Q: The target is an EamA domain-containing protein from Chloroflexales.

Target sequence: MHSARNPFSPDAFGLPSDPLTLLDMALTAAITVGGIGHVLITPLYYRHESGLNQAWFAGSGLALTFMGMLNIARLRGEATSEVFSKLANPAGALFLAVAASQNRAPQTIAASLLTTALAGLALRQ

Starting minibinder: GKEEREAIKSTIEDILEGAQDLFDALINNVGSSTLKKALKLIKKIVKNYFDPFIKIAEDELEALN

Folding the sequences together gives this model.
């Protein structure tokens, strides 16, 4: 019965009526999924890059995934994660803002905006 | 190889499907028209992120036949 819960299940988040919390959950899910996707596309899309460049590209995807997982813990009420997300979210948003200034792809710009919104939501808690 | 690319494509498709289902669940639990629009935008952003990579994987798998 306790084998595993889907971390993206509405039951795992305890769906509230509060609109800002629902937005927070959606942004957190988007960043987590985006990070995982970023790791997975590395061997497919960047297969012609050096192995070192592929490792750093995948590493940035891992960073977003870990940021997302930290925010999942924050949304579940874990106090230490609440404190750390207030540092991690602005740092991730800044990183993506710099990345978007160098690469103006729509997905990079979107990730920058989503992480900025997530930083604002986490700071309000 | 082909098998690795098929596994990557399938994993990406499953993740996108799961995320789209989650976003639909969130959207369906909202009464506010404004919030519903914001959640739909987030859902669209995630789909638009993954779709080009799924297309690339499809094209590469087709070329390997």
């Amino acid at each position: 019965m306790h084998s595993a819960r889907n971390p993206f299940s509405p039951d795992a988040f305890g769906l509230p009526s509060d609109p800002l919390t629902l937005l927070d959950m959606a942004l957190t899910a988007a960043i987590t999924v985006g990070g995982i996707g970023h790791v997975l596309i590395t061997p497919l899309y960047y297969r012609h890059e050096s192995g070192l460049n592929q490792a750093w590209f995948a590493g940035s995807g891992l960073a977003l995934t870990f940021m997302g997982m930290l925010n999942i813990a924050r949304l579940r009420g874990e106090a230490t994660s609440e404190v750390f997300s207030k540092l991690a979210n602005p740092a991730g948003a800044l990183f993506l803002a710099v990345a978007a200034s160098q690469n103006r792809a729509p997905q990079t710009i979107a990730a920058s905006l989503l992480t900025t919104a997530l930083a604002g939501l986490a700071l309000r808690q | 190889g082909k098998e690795e690319r098929e596994a990557i494509k399938s994993t990406i498709e499953d993740i996108l499907e799961g995320a789209q289902d989650l976003f639909d669940a969130l959207i369906n639990n909202v009464g506010s028209s404004t919030l519903k629009k914001a959640l739909k935008l987030i859902k669209k952003i995630v789909k638009n992120y993954f779709d080009p990579f799924i297309k690339i994987a499809e094209d590469e798998l087709e070329a390997l036949n």

A: All structures and outcomes here are computed predictions, not experimental measurements.

Q: Is the binder's Y49T mutant worth synthesizing for tighter binding?

A: No, it is predicted to bind worse than the start, which remains the reference, the best design so far. Y49, on binder helix 2, hydrogen-bonds to target H38 and rests against Q107. With threonine, the binder cannot be placed reliably. The shorter side chain probably fails to reach those partners.

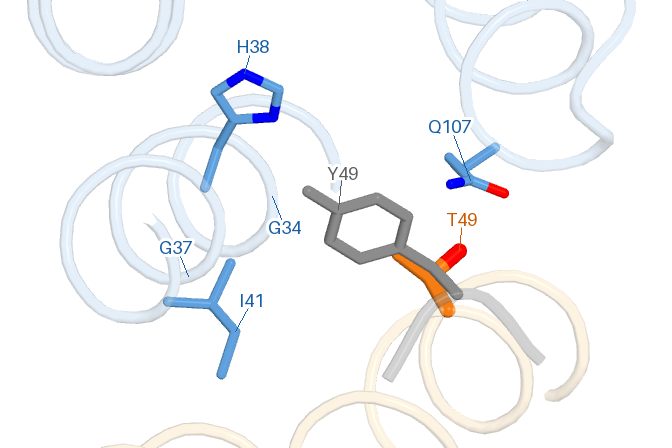
Y49T is shown with the old side chain gray, the new one orange, and target residues including H38 and Q107 blue. Dashes in these pictures mark polar contacts in a single prediction; only those that persist from model to model count as bonds in the text.

Q: Does N29K favor or disfavor binding?

A: It favors predicted binding and becomes the reference. On helix 1, asparagine meets target L15, while lysine also reaches target L22, plausibly using its long hydrocarbon stem. Farther off, binder R5 trades a like-charge approach to target R47 for contact with L44.

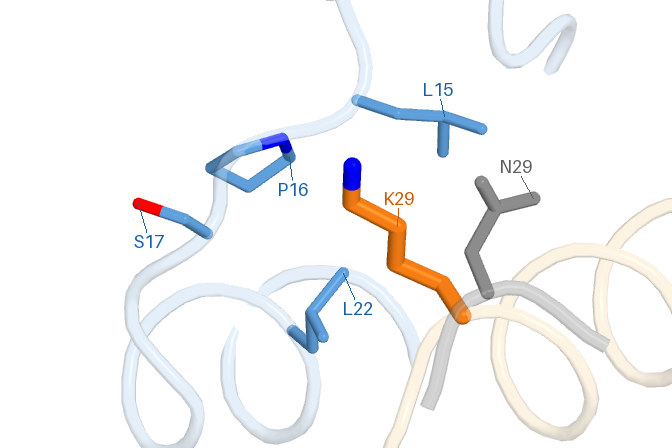
N29K is shown with target L15, P16, S17 and L22.

Q: True or false: K29L would boost affinity.

A: False; predicted affinity goes down, so lysine stays. Where lysine lies against target L15 and L22, the leucine mutant has no dependable bound arrangement. The position may need a polar tip, which both asparagine and lysine offer.

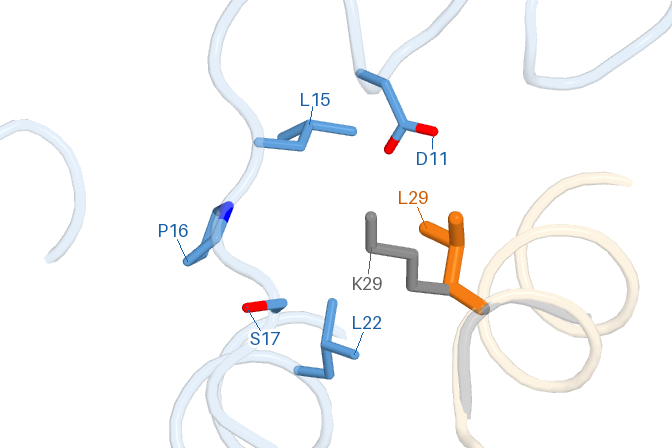
K29L is shown with target D11, L15 and L22.

Q: Does L35V give better affinity than the reference?

A: Yes, predicted affinity is better, and the change is kept. On helix 2, leucine touches target P19 and L23, and valine only P19. However, binder V30 and S32 now also meet P19, so the smaller side chain may let the loop between the helices settle closer.

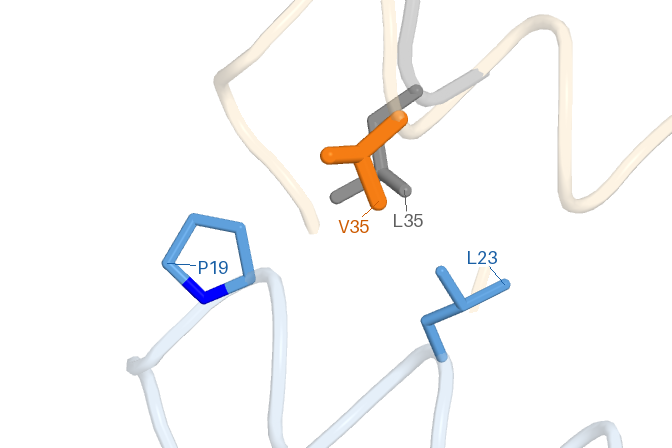
L35V is shown with target P19 and L23.

Q: Should the I12L mutant bind worse than the reference?

A: No, it is predicted to bind far better and becomes the reference. On helix 1, isoleucine contacts target L40 and I41, and leucine only L40. Binder I56 picks up target I41, and binder R5, which is near target R47 again after L35V, moves away. Leucine's greater preference for helices may help, but the contacts do not fully explain so large a gain.

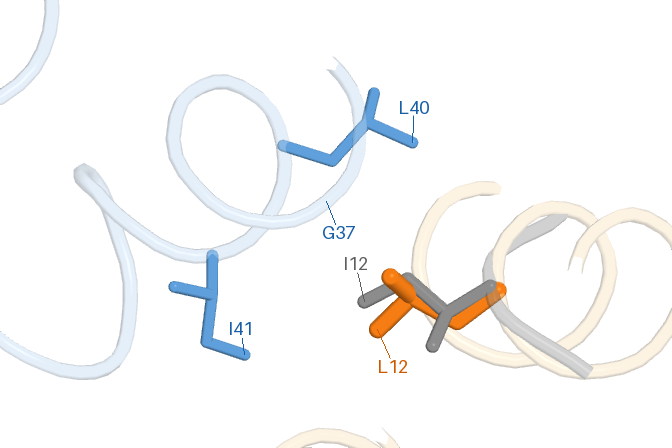
I12L is shown with target G37, L40 and I41.

Q: Predict the consequence of F23L for target engagement.

A: Much weaker engagement is expected, so phenylalanine stays. From helix 1, its ring spans target A26 and A30, whereas leucine reaches only A26. Those small alanines probably leave room that takes a broad side chain to fill, and new contacts elsewhere do not compensate.

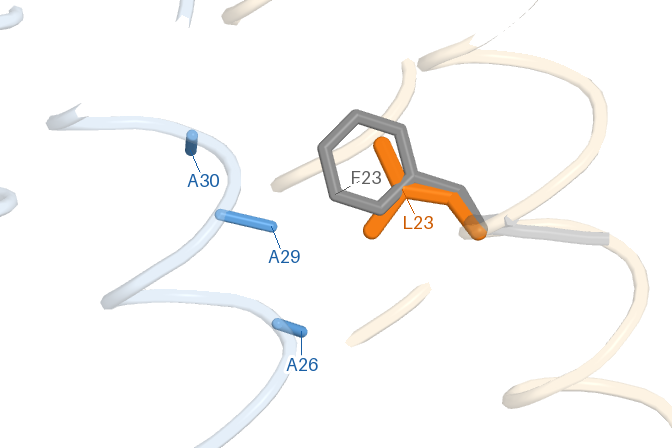
F23L is shown with target A26, A29 and A30.

Q: Is I8F worth making if I want tighter binding?

A: No, it is predicted to bind worse and is dropped. Isoleucine on helix 1 touches target L44, and phenylalanine adds L40 and I41. Meanwhile, binder R5 loses target L44 and binder T11 loses target L40, suggesting that the ring displaces its neighbors.

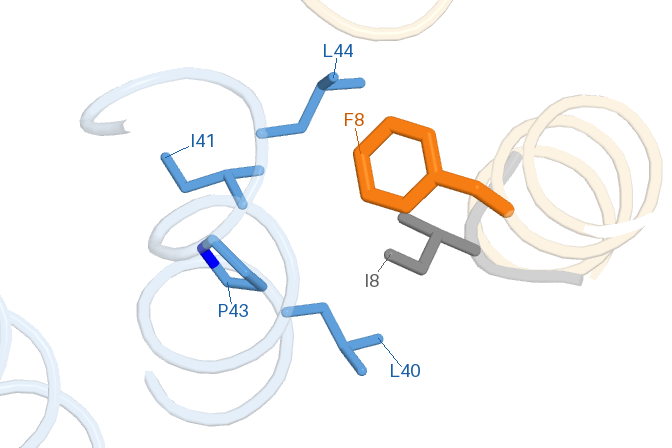
I8F is shown with target L40, I41, P43 and L44.

Q: Comment on whether T11I together with I42F favors binding.

A: The pair strongly disfavors predicted binding, and neither is kept. In the reference, T11 on helix 1 meets target L40, and I42 on helix 2 sits against target A26 and L27. The mutant's placement is too uncertain to read contacts from. A ring at 42 might crowd the target helix, but either change could be responsible.

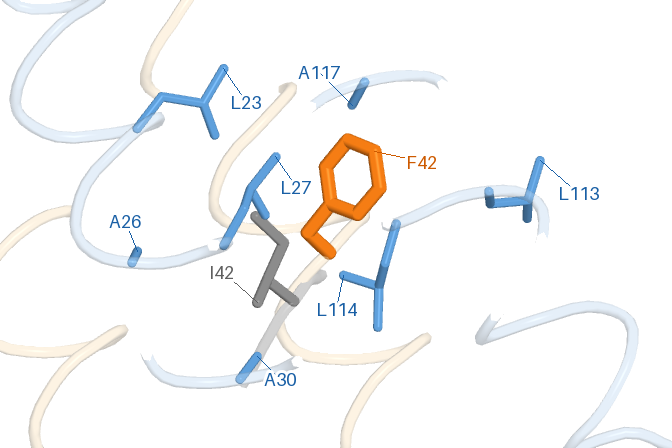
I42F is shown with target A26, L27, A30 and L114.

Q: True or false: L39I would raise affinity.

A: True, computed affinity goes up, and this becomes the reference. Leucine on helix 2 contacts target L23, while isoleucine also reaches target L22 and A26. The side chains are the same size, so branching nearer the backbone seems to suit this nonpolar patch.

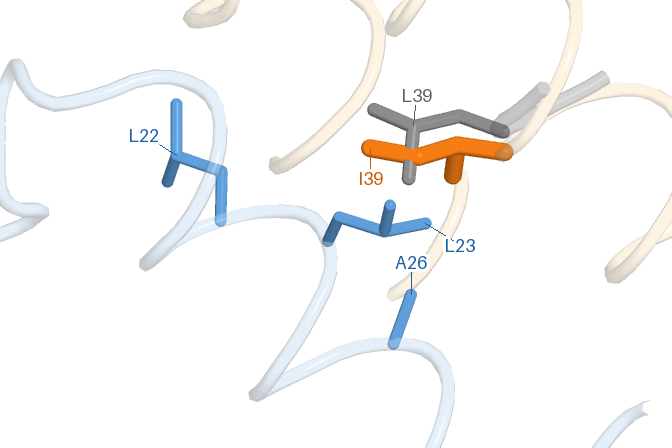
L39I is shown with target L22, L23 and A26.

Q: Does E4K improve on the reference's affinity?

A: No, predicted affinity is about equal, and glutamate stays. Neither side chain holds a lasting target contact from this spot early in helix 1, which probably explains why reversing the charge matters little.

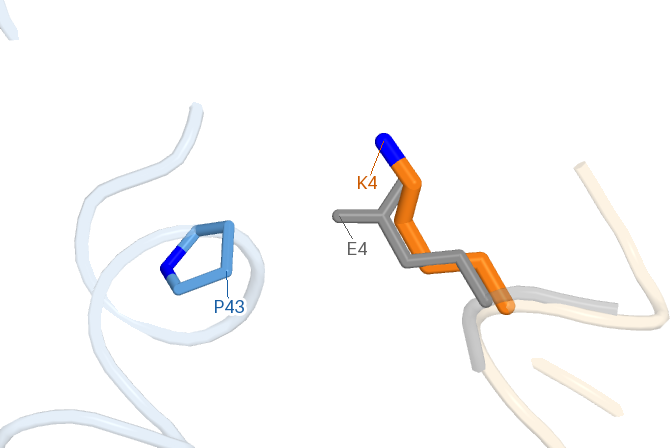
E4K is shown with target P43.

Q: Should a mutant with both L12F and L26M bind worse?

A: Yes, it is predicted to be worse than the reference, so both helix 1 leucines stay. Phenylalanine at 12 adds target G37 and I41 to L40, while methionine at 26 keeps target M25 and A26 but swaps L15 for L22. Binder I8 and T11 lose target L44 and L40, respectively. That suggests crowding, as with I8F, though the two changes cannot be judged separately.

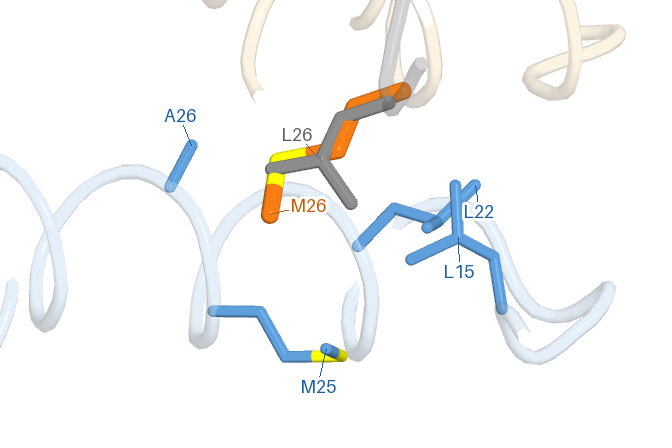
L26M is shown with target L15, L22, M25 and A26.

Q: What would L22F plus F53P do to target engagement?

A: Stronger engagement is predicted, and both enter the reference. On helix 1, position 22 moves from target F8 to M25 and A29. On helix 2, proline keeps target I41 and exchanges G37 for Y45. Binder Y49 now meets target G37, and binder A57 meets target L44. Proline usually disrupts helices, but here it might let the end of the helix fit differently. Neither change can be credited alone.

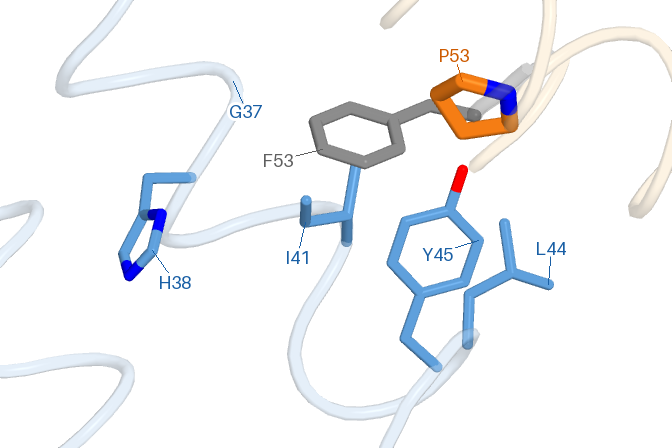
F53P is shown with target G37, I41, L44 and Y45.

Q: Is A25K worth synthesizing to tighten binding?

A: Probably not; predicted binding looks unchanged, and alanine stays. Either residue only grazes target L15 from helix 1, so lysine's extra length appears to add nothing here.

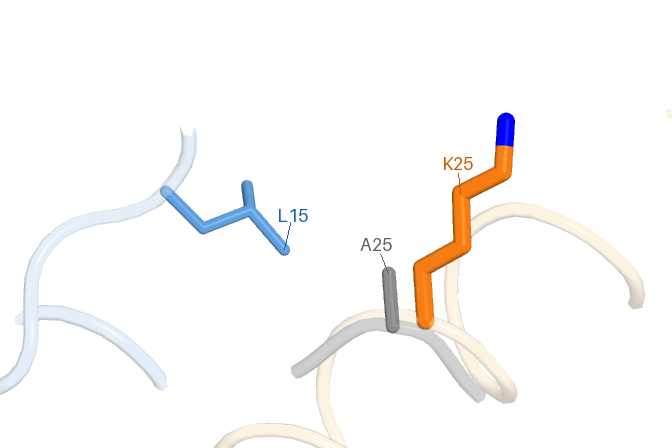
A25K is shown with target L15.

Q: Does V30Y favor or disfavor binding?

A: It disfavors predicted binding, so valine stays. From the binder's loop, valine touches target P19 and L22. Tyrosine keeps only L22, and binder K29 loses its own contact with that residue. The ring may be too bulky for this corner.

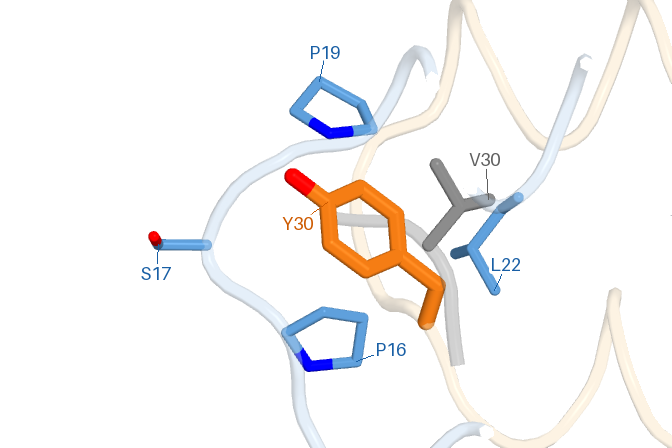
V30Y is shown with target P16, S17, P19 and L22.

Q: True or false: F22I would increase affinity.

A: False; predicted affinity stays level, and phenylalanine is retained. Its ring lies against target M25 and A29, whereas isoleucine just brushes A29, and binder F23 loses that alanine too. These contacts seem dispensable, so the gain from L22F with F53P may not depend on a ring at 22.

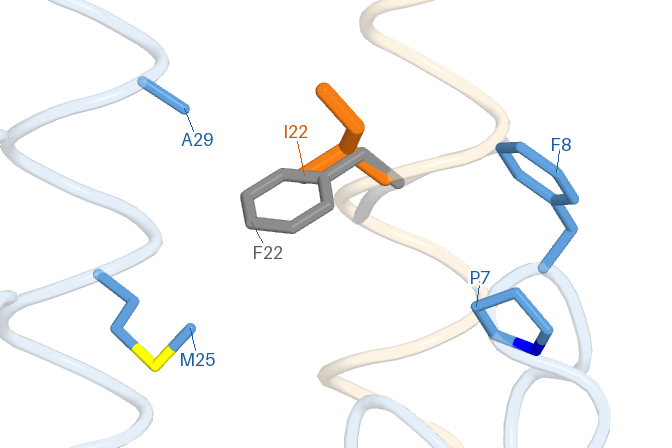
F22I is shown with target F8, M25 and A29.

Q: Do E4D and K29R together give better affinity than the reference?

A: No, computed affinity is about equal, and neither is kept. Aspartate loses glutamate's faint contact with target P43. Arginine retains lysine's contacts with target L15 and L22, adds S17 and hydrogen-bonds to the P16 backbone. This fits a preference for a long, polar-tipped residue at 29, although the added contacts bring the pair no evident gain.

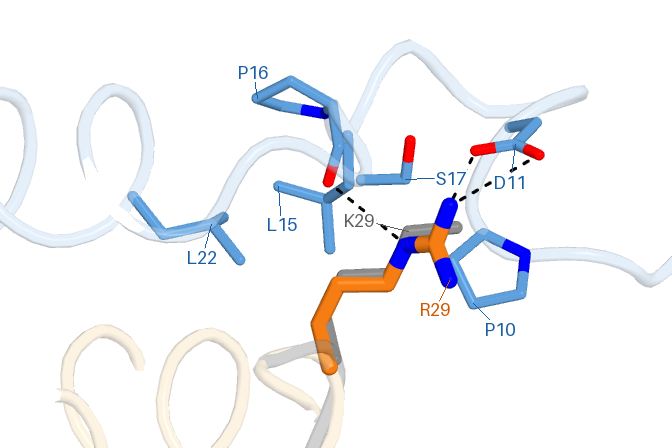
K29R is shown with target L15, P16, S17 and L22.

Q: Should I15L bind worse than the reference?

A: No, it is predicted to bind about the same, and isoleucine stays. This helix 1 position shifts from target V33 to I36, apparently an even exchange of nonpolar contacts.

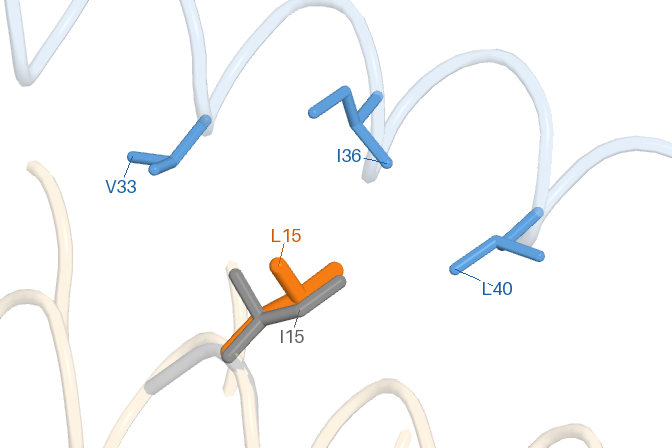
I15L is shown with target V33, I36 and L40.

Q: Which design ranks best overall?

A: The one carrying I12L, L22F, N29K, L35V, L39I and F53P. It is predicted to bind far better than the start, with a confidently modelled interface.

Its sequence: GKEEREAIKSTLEDILEGAQDFFDALINKVGSSTVKKAIKLIKKIVKNYFDPPIKIAEDELEALN

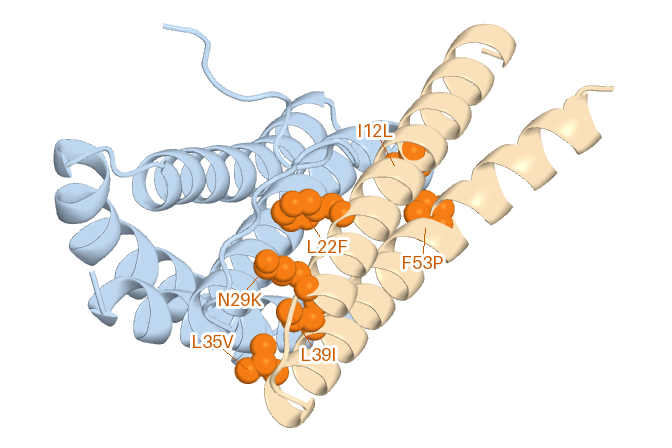
The whole final complex is shown with the target pale blue, the binder pale orange, and side chains that differ from the start as orange spheres.

Q: What does this target want from a binder?

A: The predictions favor two helices presenting a closely fitted, mostly nonpolar face. At its center, they favor aromatic residues: binder F23 over target A26, A29 and A30, and binder Y49 hydrogen-bonding to target H38. Near target L40, I41 and L44, they favor medium aliphatic side chains, especially leucine at binder position 12, with isoleucine at 8. Proline at 53 is favored in combination with L22F.

Around target P19, L22 and L23, they favor compact, branched residues, namely binder V30, V35 and I39, beside a long, polar-tipped lysine or arginine at 29. Binder positions 4, 15, 22 and 25 tolerate the alternatives tried.

They argue against shrinking binder 23 or 49, putting leucine at 29, or adding rings at 8 or 30. Rings at 12 and 42 are also suspect, though each appears only alongside another change. A side chain that fits with its neighbors tends to fare better than one that gains contacts at their expense.